Q: The target is a TonB C-terminal domain-containing protein from Marinobacter similis: MASKAQQQSTGRASQERAGGTRGDAKSYFAKLMAWLHQHKDYPPELKKEKVQGVVVIKFSINQRGEVISASIKTGSGHASLDQAALDMLERANPVPPIPEAMARERLTLAIPVEYSLITR

The starting nanobody is: DVQLVESGGGLVHPGGSLRLSCAASGRTSDILTMGWFRQAPGKDREFVAAIIWFDDSTYYADSVQGRFTISRDNDKNSVYLQMNSLKPEDTAVYYCAATGEFNLNPEEEDFDYWGRGTQVTVSS

Structure prediction before any mutation:
């Protein structure tokens, strides 16, 4: 799967159509994605072996942003990367709290986590 | 339970436009993501577009990006799909779908509630 190309197309299309309606720094999921990114570490042993991929994690949080359950929705093809994504979530716990305006005690989220050795 | 009813399908010439509507009823407070899927004859059902109910964040399949726009009505539990610059390959049954998940990677199995579908035919 050419995940980088798909993400670029999705991002380009979202930017073109969103026109500032989503993807703004103010949105809850933009905050969430930035928070998870801050806690993403590429395990050294996986880096040495050049293991790359995208892991989709599915997790639930309470109102305070505490992770109450987590699993792999779509694996990367490498169990070690899948575990690295779950470890990232554990380090990031708690995540930003559910906005009061959502009026929800819980949220379930499905989030892609990319591990790539090509930086720009 | 949540019930979804689509409307607005029909026949249109290439380059034309259609606007699909989907009305949600029942336990609509459980909905967090709504979207559209489509199924052409002999093909698997595929993702078209989704909108996050809370903050109106939107996602589109590459094949419809720039031509289709998903939106919702704040006062009604309704979602719309504005389809512009229609092509024969857009011909399909379009299904409205909903889930209680905040989902940045929407796939068919992620949605719990489905409408019956509405036919869109783009033909010379």
């Amino acid at each position: 799967m050419a995940s980088k190309a798909q993400q670029q197309s999705t991002g380009r299309a979202s930017q073109e159509r969103a026109g500032g309606t989503r993807g703004d720094a103010k949105s809850y999921f933009a905050k969430l994605m930035a928070w998870l990114h801050q806690h993403k570490d590429y395990p050294p042993e996986l880096k040495k072996e050049k293991v790359q991929g995208v892991v989709v994690i599915k997790f639930s949080i309470n109102q305070r942003g505490e992770v109450i359950s987590a699993s792999i929705k779509t694996g990367s093809g490498h169990a070690s990367l899948d575990q690295a994504a779950l470890d990232m979530l554990e380090r990031a716990n708690p995540v930003p709290p559910i906005p009061e305006a959502m009026a929800r005690e819980r949220l379930t989220l499905a989030i892609p986590v990319e591990y790539s050795l090509i930086t720009r | 339970d949540v019930q979804l009813v689509e409307s607005g399908g029909g026949l249109v010439h290439p380059g034309g436009s259609l606007r699909l509507s989907c009305a949600a009823s029942g336990r609509t407070s459980d909905i967090l993501t709504m979207g559209w899927f489509r199924q052409a004859p002999g093909k698997d059902r595929e993702f078209v577009a989704a909108i996050i109910w809370f903050d109106d964040s939107t996602y589109y399949a590459d094949s419809v990006q720039g031509r289709f726009t998903i939106s919702r009505d704040n006062d009604k539990n309704s979602v719309y799909l504005q389809m512009n610059s229609l092509k024969p390959e857009d011909t399909a049954v379009y299904y409205c779908a909903a889930t209680g998940e905040f989902n940045l990677n929407p796939e068919e199995e992620d949605f719990d509630y489905w409408g019956r579908g509405t036919q869109v035919t783009v033909s010379s």

Every effect on binding here is a prediction, drawn from computed structures rather than measurements.

Numbering each chain sequentially, what does N to I at binder position 105 do? This CDR3 asparagine rests against target V56, and its backbone hydrogen-bonds to target K73.

A: The calculation disfavors it and gives no reliable pose. A branched, nonpolar side chain may be a poor neighbor for the lysine. The starting design remains the reference.

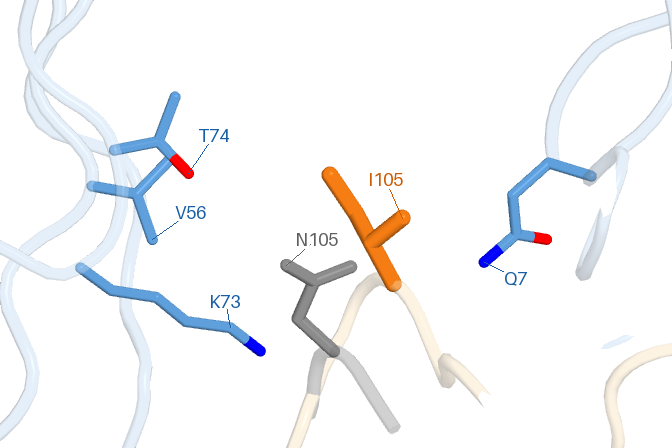
N to I at 105 near target V56 and K73, with the old side chain gray, the new one orange and target residues blue. Here and below, any dashes link polar atoms that lie close in one sampled model; a bond that most other predictions lack is treated as absent in the text.

Q: And L to S at position 104? The leucine lies against target M33, I111 and P112, pairing backbones with A110.

A: That is a predicted loss, with no dependable placement. Serine is probably too small and polar for this hydrophobic patch.

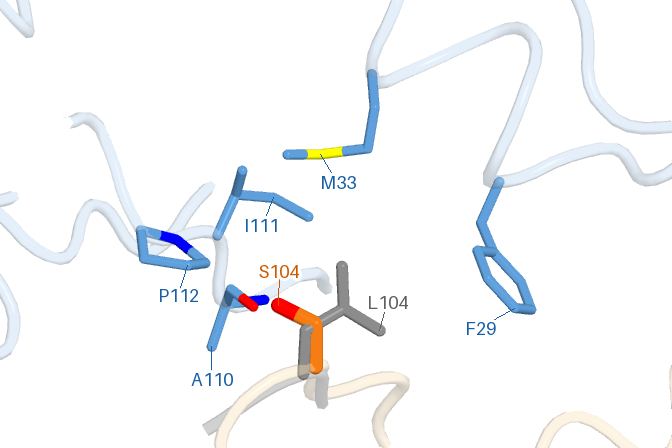
L to S at 104, overlaid on the earlier pose, by target M33, I111 and P112.

Q: What about D to M at position 55, in CDR2? The aspartate only grazes target S27 and F29.

A: It is expected to enhance affinity greatly and becomes the reference. Methionine packs against target K26 and F29, plausibly because a flexible, nonpolar chain suits the lysine's stem and the aromatic ring. The binder shifts: its N103 meets target A110, its N105 gains a hydrogen bond to K73, and its F54 leaves M102.

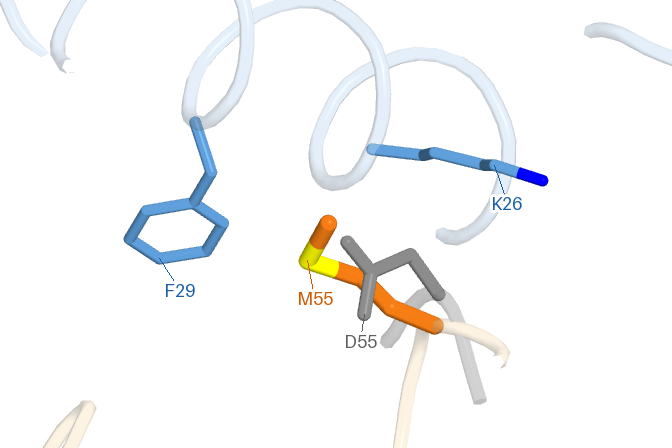
D to M at 55, with the old binder overlaid on the new pose, by target K26 and F29.

Q: How about T to P at position 58 with N to E at 103? The threonine makes no lasting contact, while the asparagine touches target A110.

A: The mutant is far inferior by the score and cannot be placed with confidence. Proline might distort the backbone, or glutamate might bring charge into a tight space.

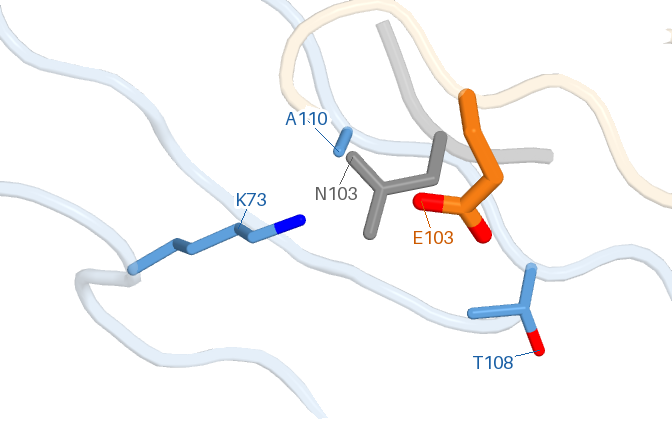
N to E at 103, near target K73, T108 and A110.

Q: What of D to L at position 56 with E to S at 107? These acids form salt bridges to target K26 and K73, respectively.

A: Binding is less likely, by the model. The pose moves, leucine finds no stable partner, and serine makes just a hydrogen bond to K73. Giving up the charge pairs is the likely cost.

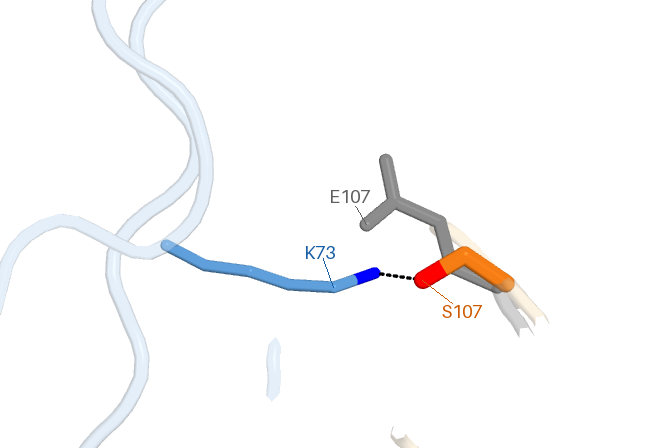
E to S at 107, with the old binder overlaid on the new pose, beside target K73.

Q: And S to E at position 29 with M to L at 55? The serine's backbone hydrogen-bonds to target R104, and the methionine lies on target K26 and F29.

A: The pair is disfavored by the calculation. Both positions keep their partners, so the contacts leave the loss unexplained.

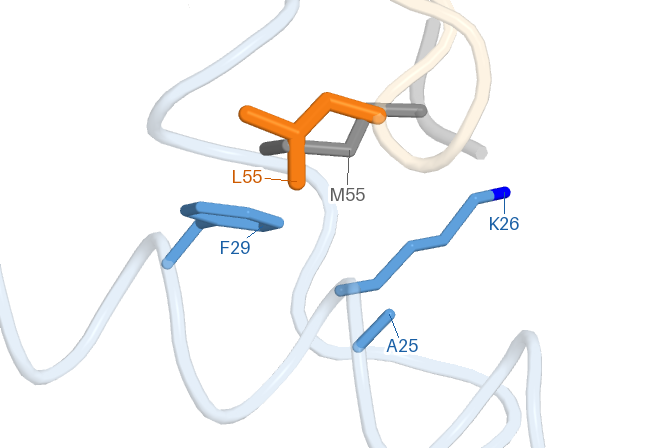
M to L at 55, near target A25, K26 and F29.

Q: What about L to R at position 32 with F to M at 102? The leucine leans on target R104. The phenylalanine sits against target F29, L109 and I111, pairing backbones with T108 and A110.

A: A large loss is predicted, and no trustworthy pose emerges. Arginine may repel R104, and methionine may not fill the ring's space.

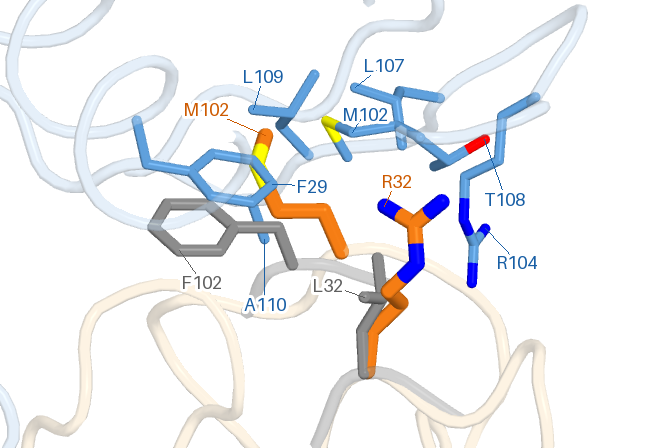
F to M at 102 and L to R at 32, overlaid on the earlier pose, near target F29, R104 and L109.

Q: How does S to R at position 29 fare with F to Y at 54? The serine has its backbone bond to target R104, and the phenylalanine now rests on target R22 and A25.

A: This mutant is superior by the score and takes over as the reference. Tyrosine keeps both partners, arginine only brushes R104, and a shift brings binder L32 onto target F29. That added packing may help, though neither mutation can be credited alone.

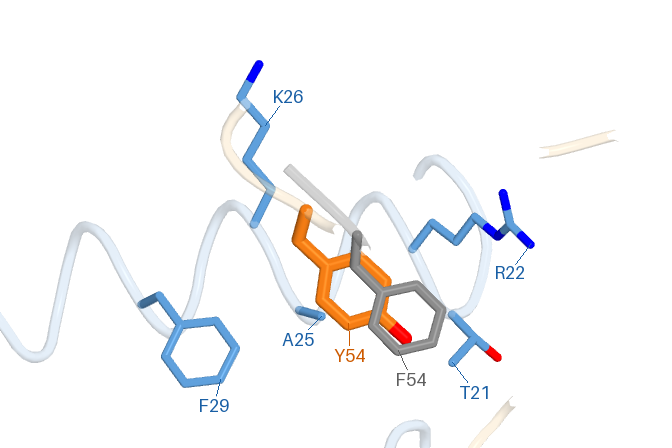
F to Y at 54, near target R22 and A25.

Q: What about Y to F at position 54 with M to D at 55? The tyrosine lies on target R22 and A25, while the methionine now just skims target F29.

A: These reversions are expected to reduce affinity sharply. The pose changes, phenylalanine moves to target F29 and M102, and aspartate hardly reaches F29. Binder D30 and L32 both lose target R104. The arginine at binder position 29 seems insufficient to sustain the predicted gains.

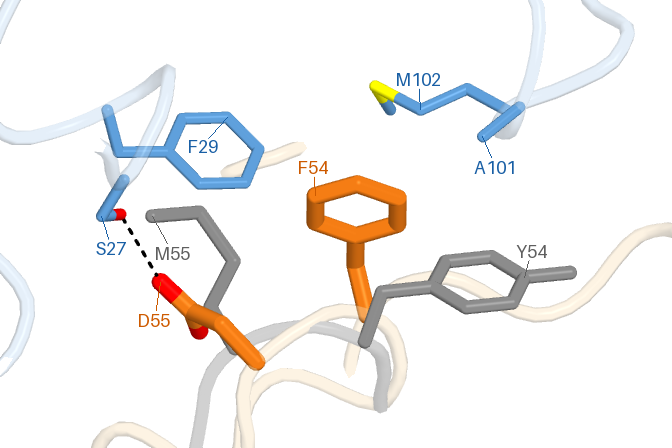
Y to F at 54 and M to D at 55, with the old binder overlaid on the new pose, near target F29 and M102.

Q: And L to R at position 32 with F to I at 102? The leucine touches target F29 and R104, and the phenylalanine touches F29, L109 and I111.

A: The calculation strongly disfavors this, leaving the pose uncertain. Isoleucine may not replace a flat ring, but both mutants carrying R32 fall short, so the arginine could be responsible.

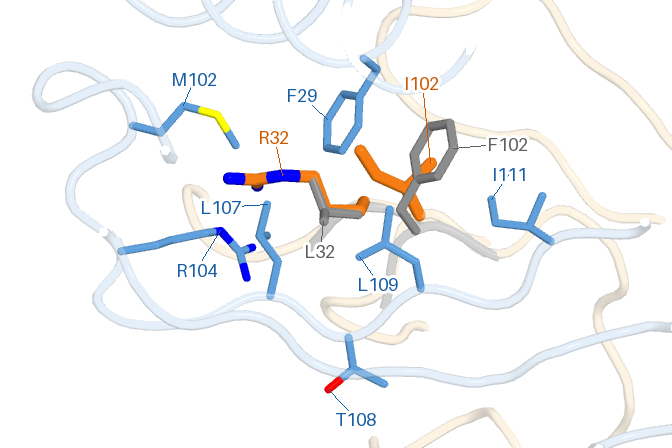
F to I at 102 and L to R at 32, overlaid on the earlier pose, near target F29, R104 and L109.

Q: What of Y to H at position 54 with F to D at 102? The tyrosine covers target R22 and A25, and the phenylalanine sits among F29, L109 and I111.

A: By the model, it is much less likely to bind, and no convincing complex appears. Burying a charge among hydrophobic residues is probably costly, although histidine may contribute.

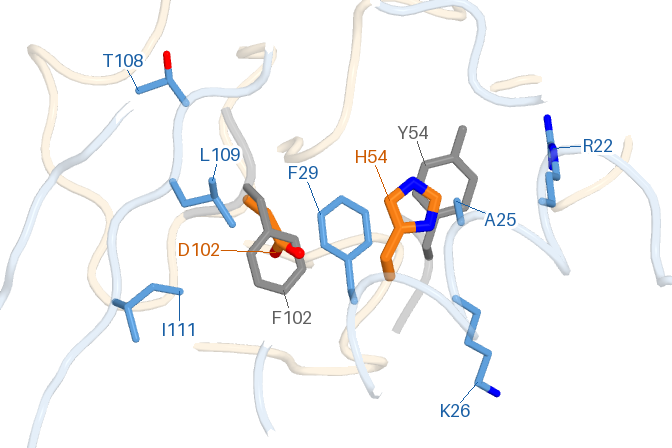
F to D at 102 and Y to H at 54, overlaid on the earlier pose, near target R22, F29 and L109.

Q: How about E to K at position 107 with D to Y at 110? Both acids form salt bridges with target K73.

A: The predicted loss is large, with no reliable pose. Removing both acids and placing a positive charge near K73 presumably turns attraction into repulsion.

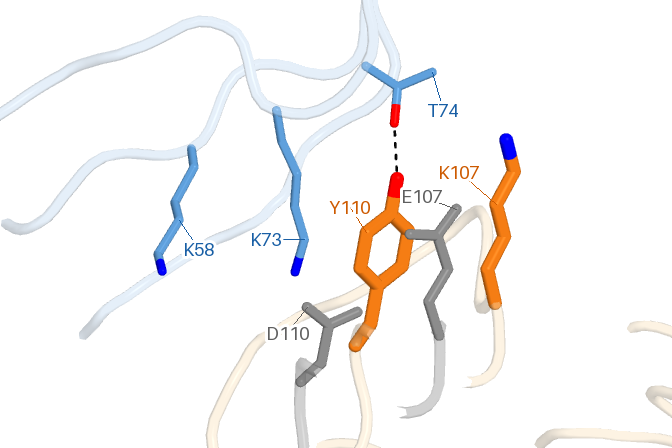
D to Y at 110 and E to K at 107, near target K58 and K73.

Q: And M to I at position 55 with N to I at 105? The methionine grazes target F29; the asparagine touches target V56 and hydrogen-bonds to K73.

A: By the score, this is far inferior. In a shifted pose, I55 meets target K26, and I105 moves to P112, losing the K73 bonds. Binder L32, F102 and L104 each lose a hydrophobic partner, and binder R72 nears the like-charged target R22. As I105 is also disfavored alone, asparagine's polar group probably matters.

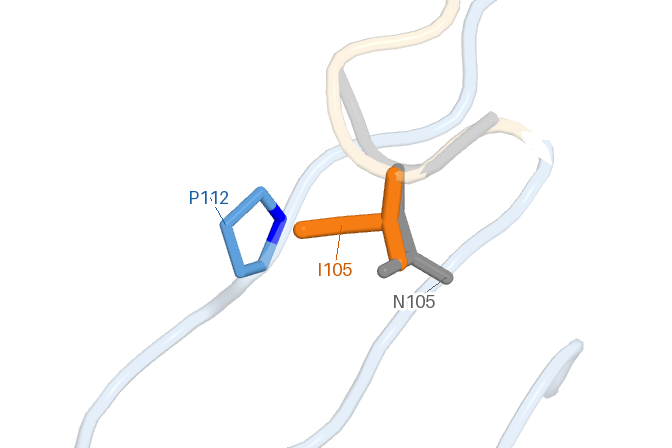
N to I at 105, with the old binder overlaid on the new pose, beside target P112.

Q: What about Y to L at position 54 with L to Y at 104? The tyrosine contacts target R22 and A25, and the leucine contacts M33, I111 and P112.

A: Affinity is expected to drop steeply. The binder moves, with L54 on target G19 and R22, and Y104 trading M33 for target F29. Binder F102 swaps I111 for L107, while binder L32 and N103 lose packing. Tyrosine may be too bulky at 104.

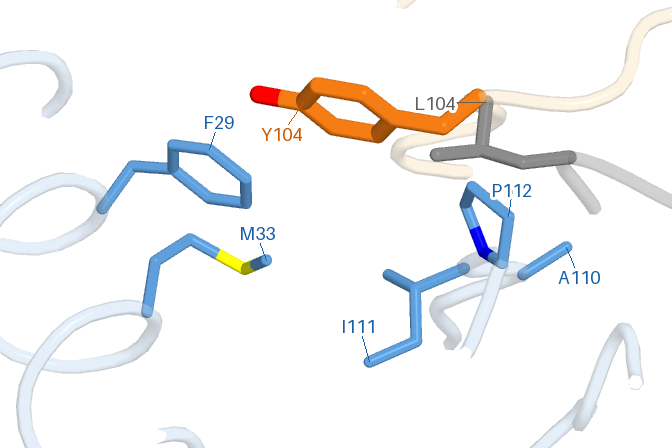
L to Y at 104, near target F29, M33, I111 and P112.

Q: And D to A at position 30 with Y to Q at 59? The aspartate's backbone hydrogen-bonds to target R104, and the tyrosine has no consistent contact.

A: The calculation favors this mutant, which becomes the reference. Alanine keeps the backbone bond and glutamine stays clear of the target, so the contacts offer no explanation.

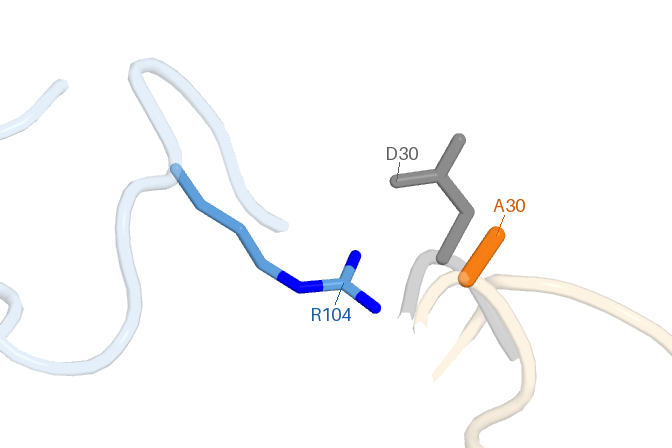
D to A at 30, beside target R104.

Q: What of I to S at position 52 with G to E at 100? The isoleucine makes no regular contact, and the glycine scarcely reaches target R104.

A: It is a predicted gain, and both mutations are kept. Serine has no steady partner, while glutamate's backbone hydrogen-bonds to R104. That bond and the nearby negative charge may help, but the two mutations' effects cannot be separated.

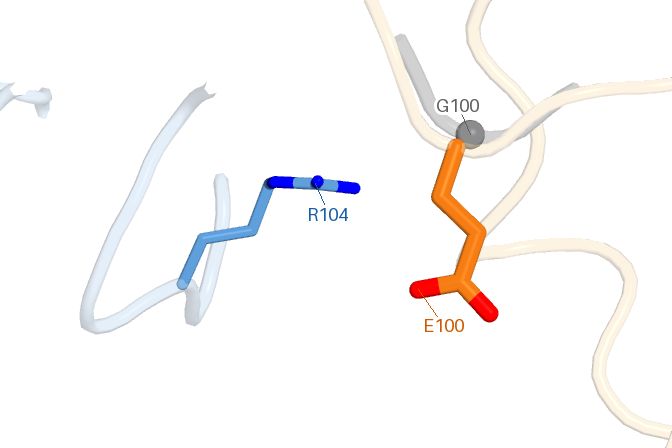
G to E at 100, beside target R104.

Q: Which design is best overall?

A: This last reference, far superior to the start by the score and with a confidently modeled interface. It carries R29, A30, S52, Y54, M55, Q59 and E100: DVQLVESGGGLVHPGGSLRLSCAASGRTRAILTMGWFRQAPGKDREFVAAISWYMDSTQYADSVQGRFTISRDNDKNSVYLQMNSLKPEDTAVYYCAATEEFNLNPEEEDFDYWGRGTQVTVSS

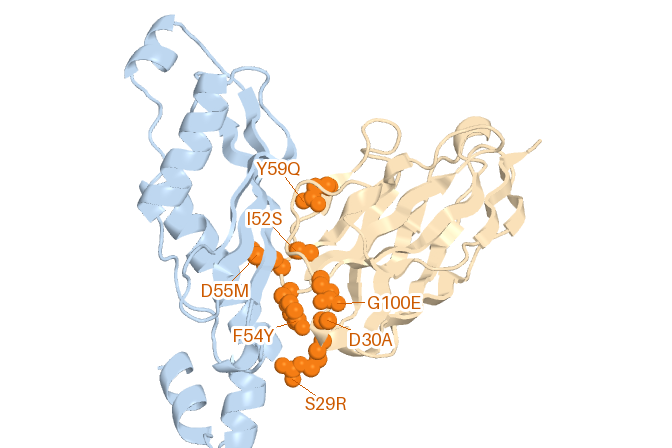
The final complex, with the target pale blue, the binder pale orange and side chains that differ from the start as orange spheres.

Q: What does this target want from a binder?

A: The predictions favor a CDR3 that pairs backbones with the target strand at T108 and A110, setting aromatic F102 and medium-sized, nonpolar L104 against target F29, M33, L109, I111 and P112. Around that core, they favor polar N105 and acidic E107 and D110 facing target K73, with E101 facing K58.

On the helical side, the preferred binder residues are flexible, nonpolar M55 near target F29, the clearest single predicted gain, and aromatic Y54 on R22 and A25. Target R104 takes backbone hydrogen bonds from binder positions 30 and 100, and packing from L32.

The models argue against serine at 104 and isoleucine at 105. Less certainly, since these mutations come in pairs, they discourage losing the ring at 102, adding bulk at 104, putting arginine at 32 and removing the acids that face the target's lysines.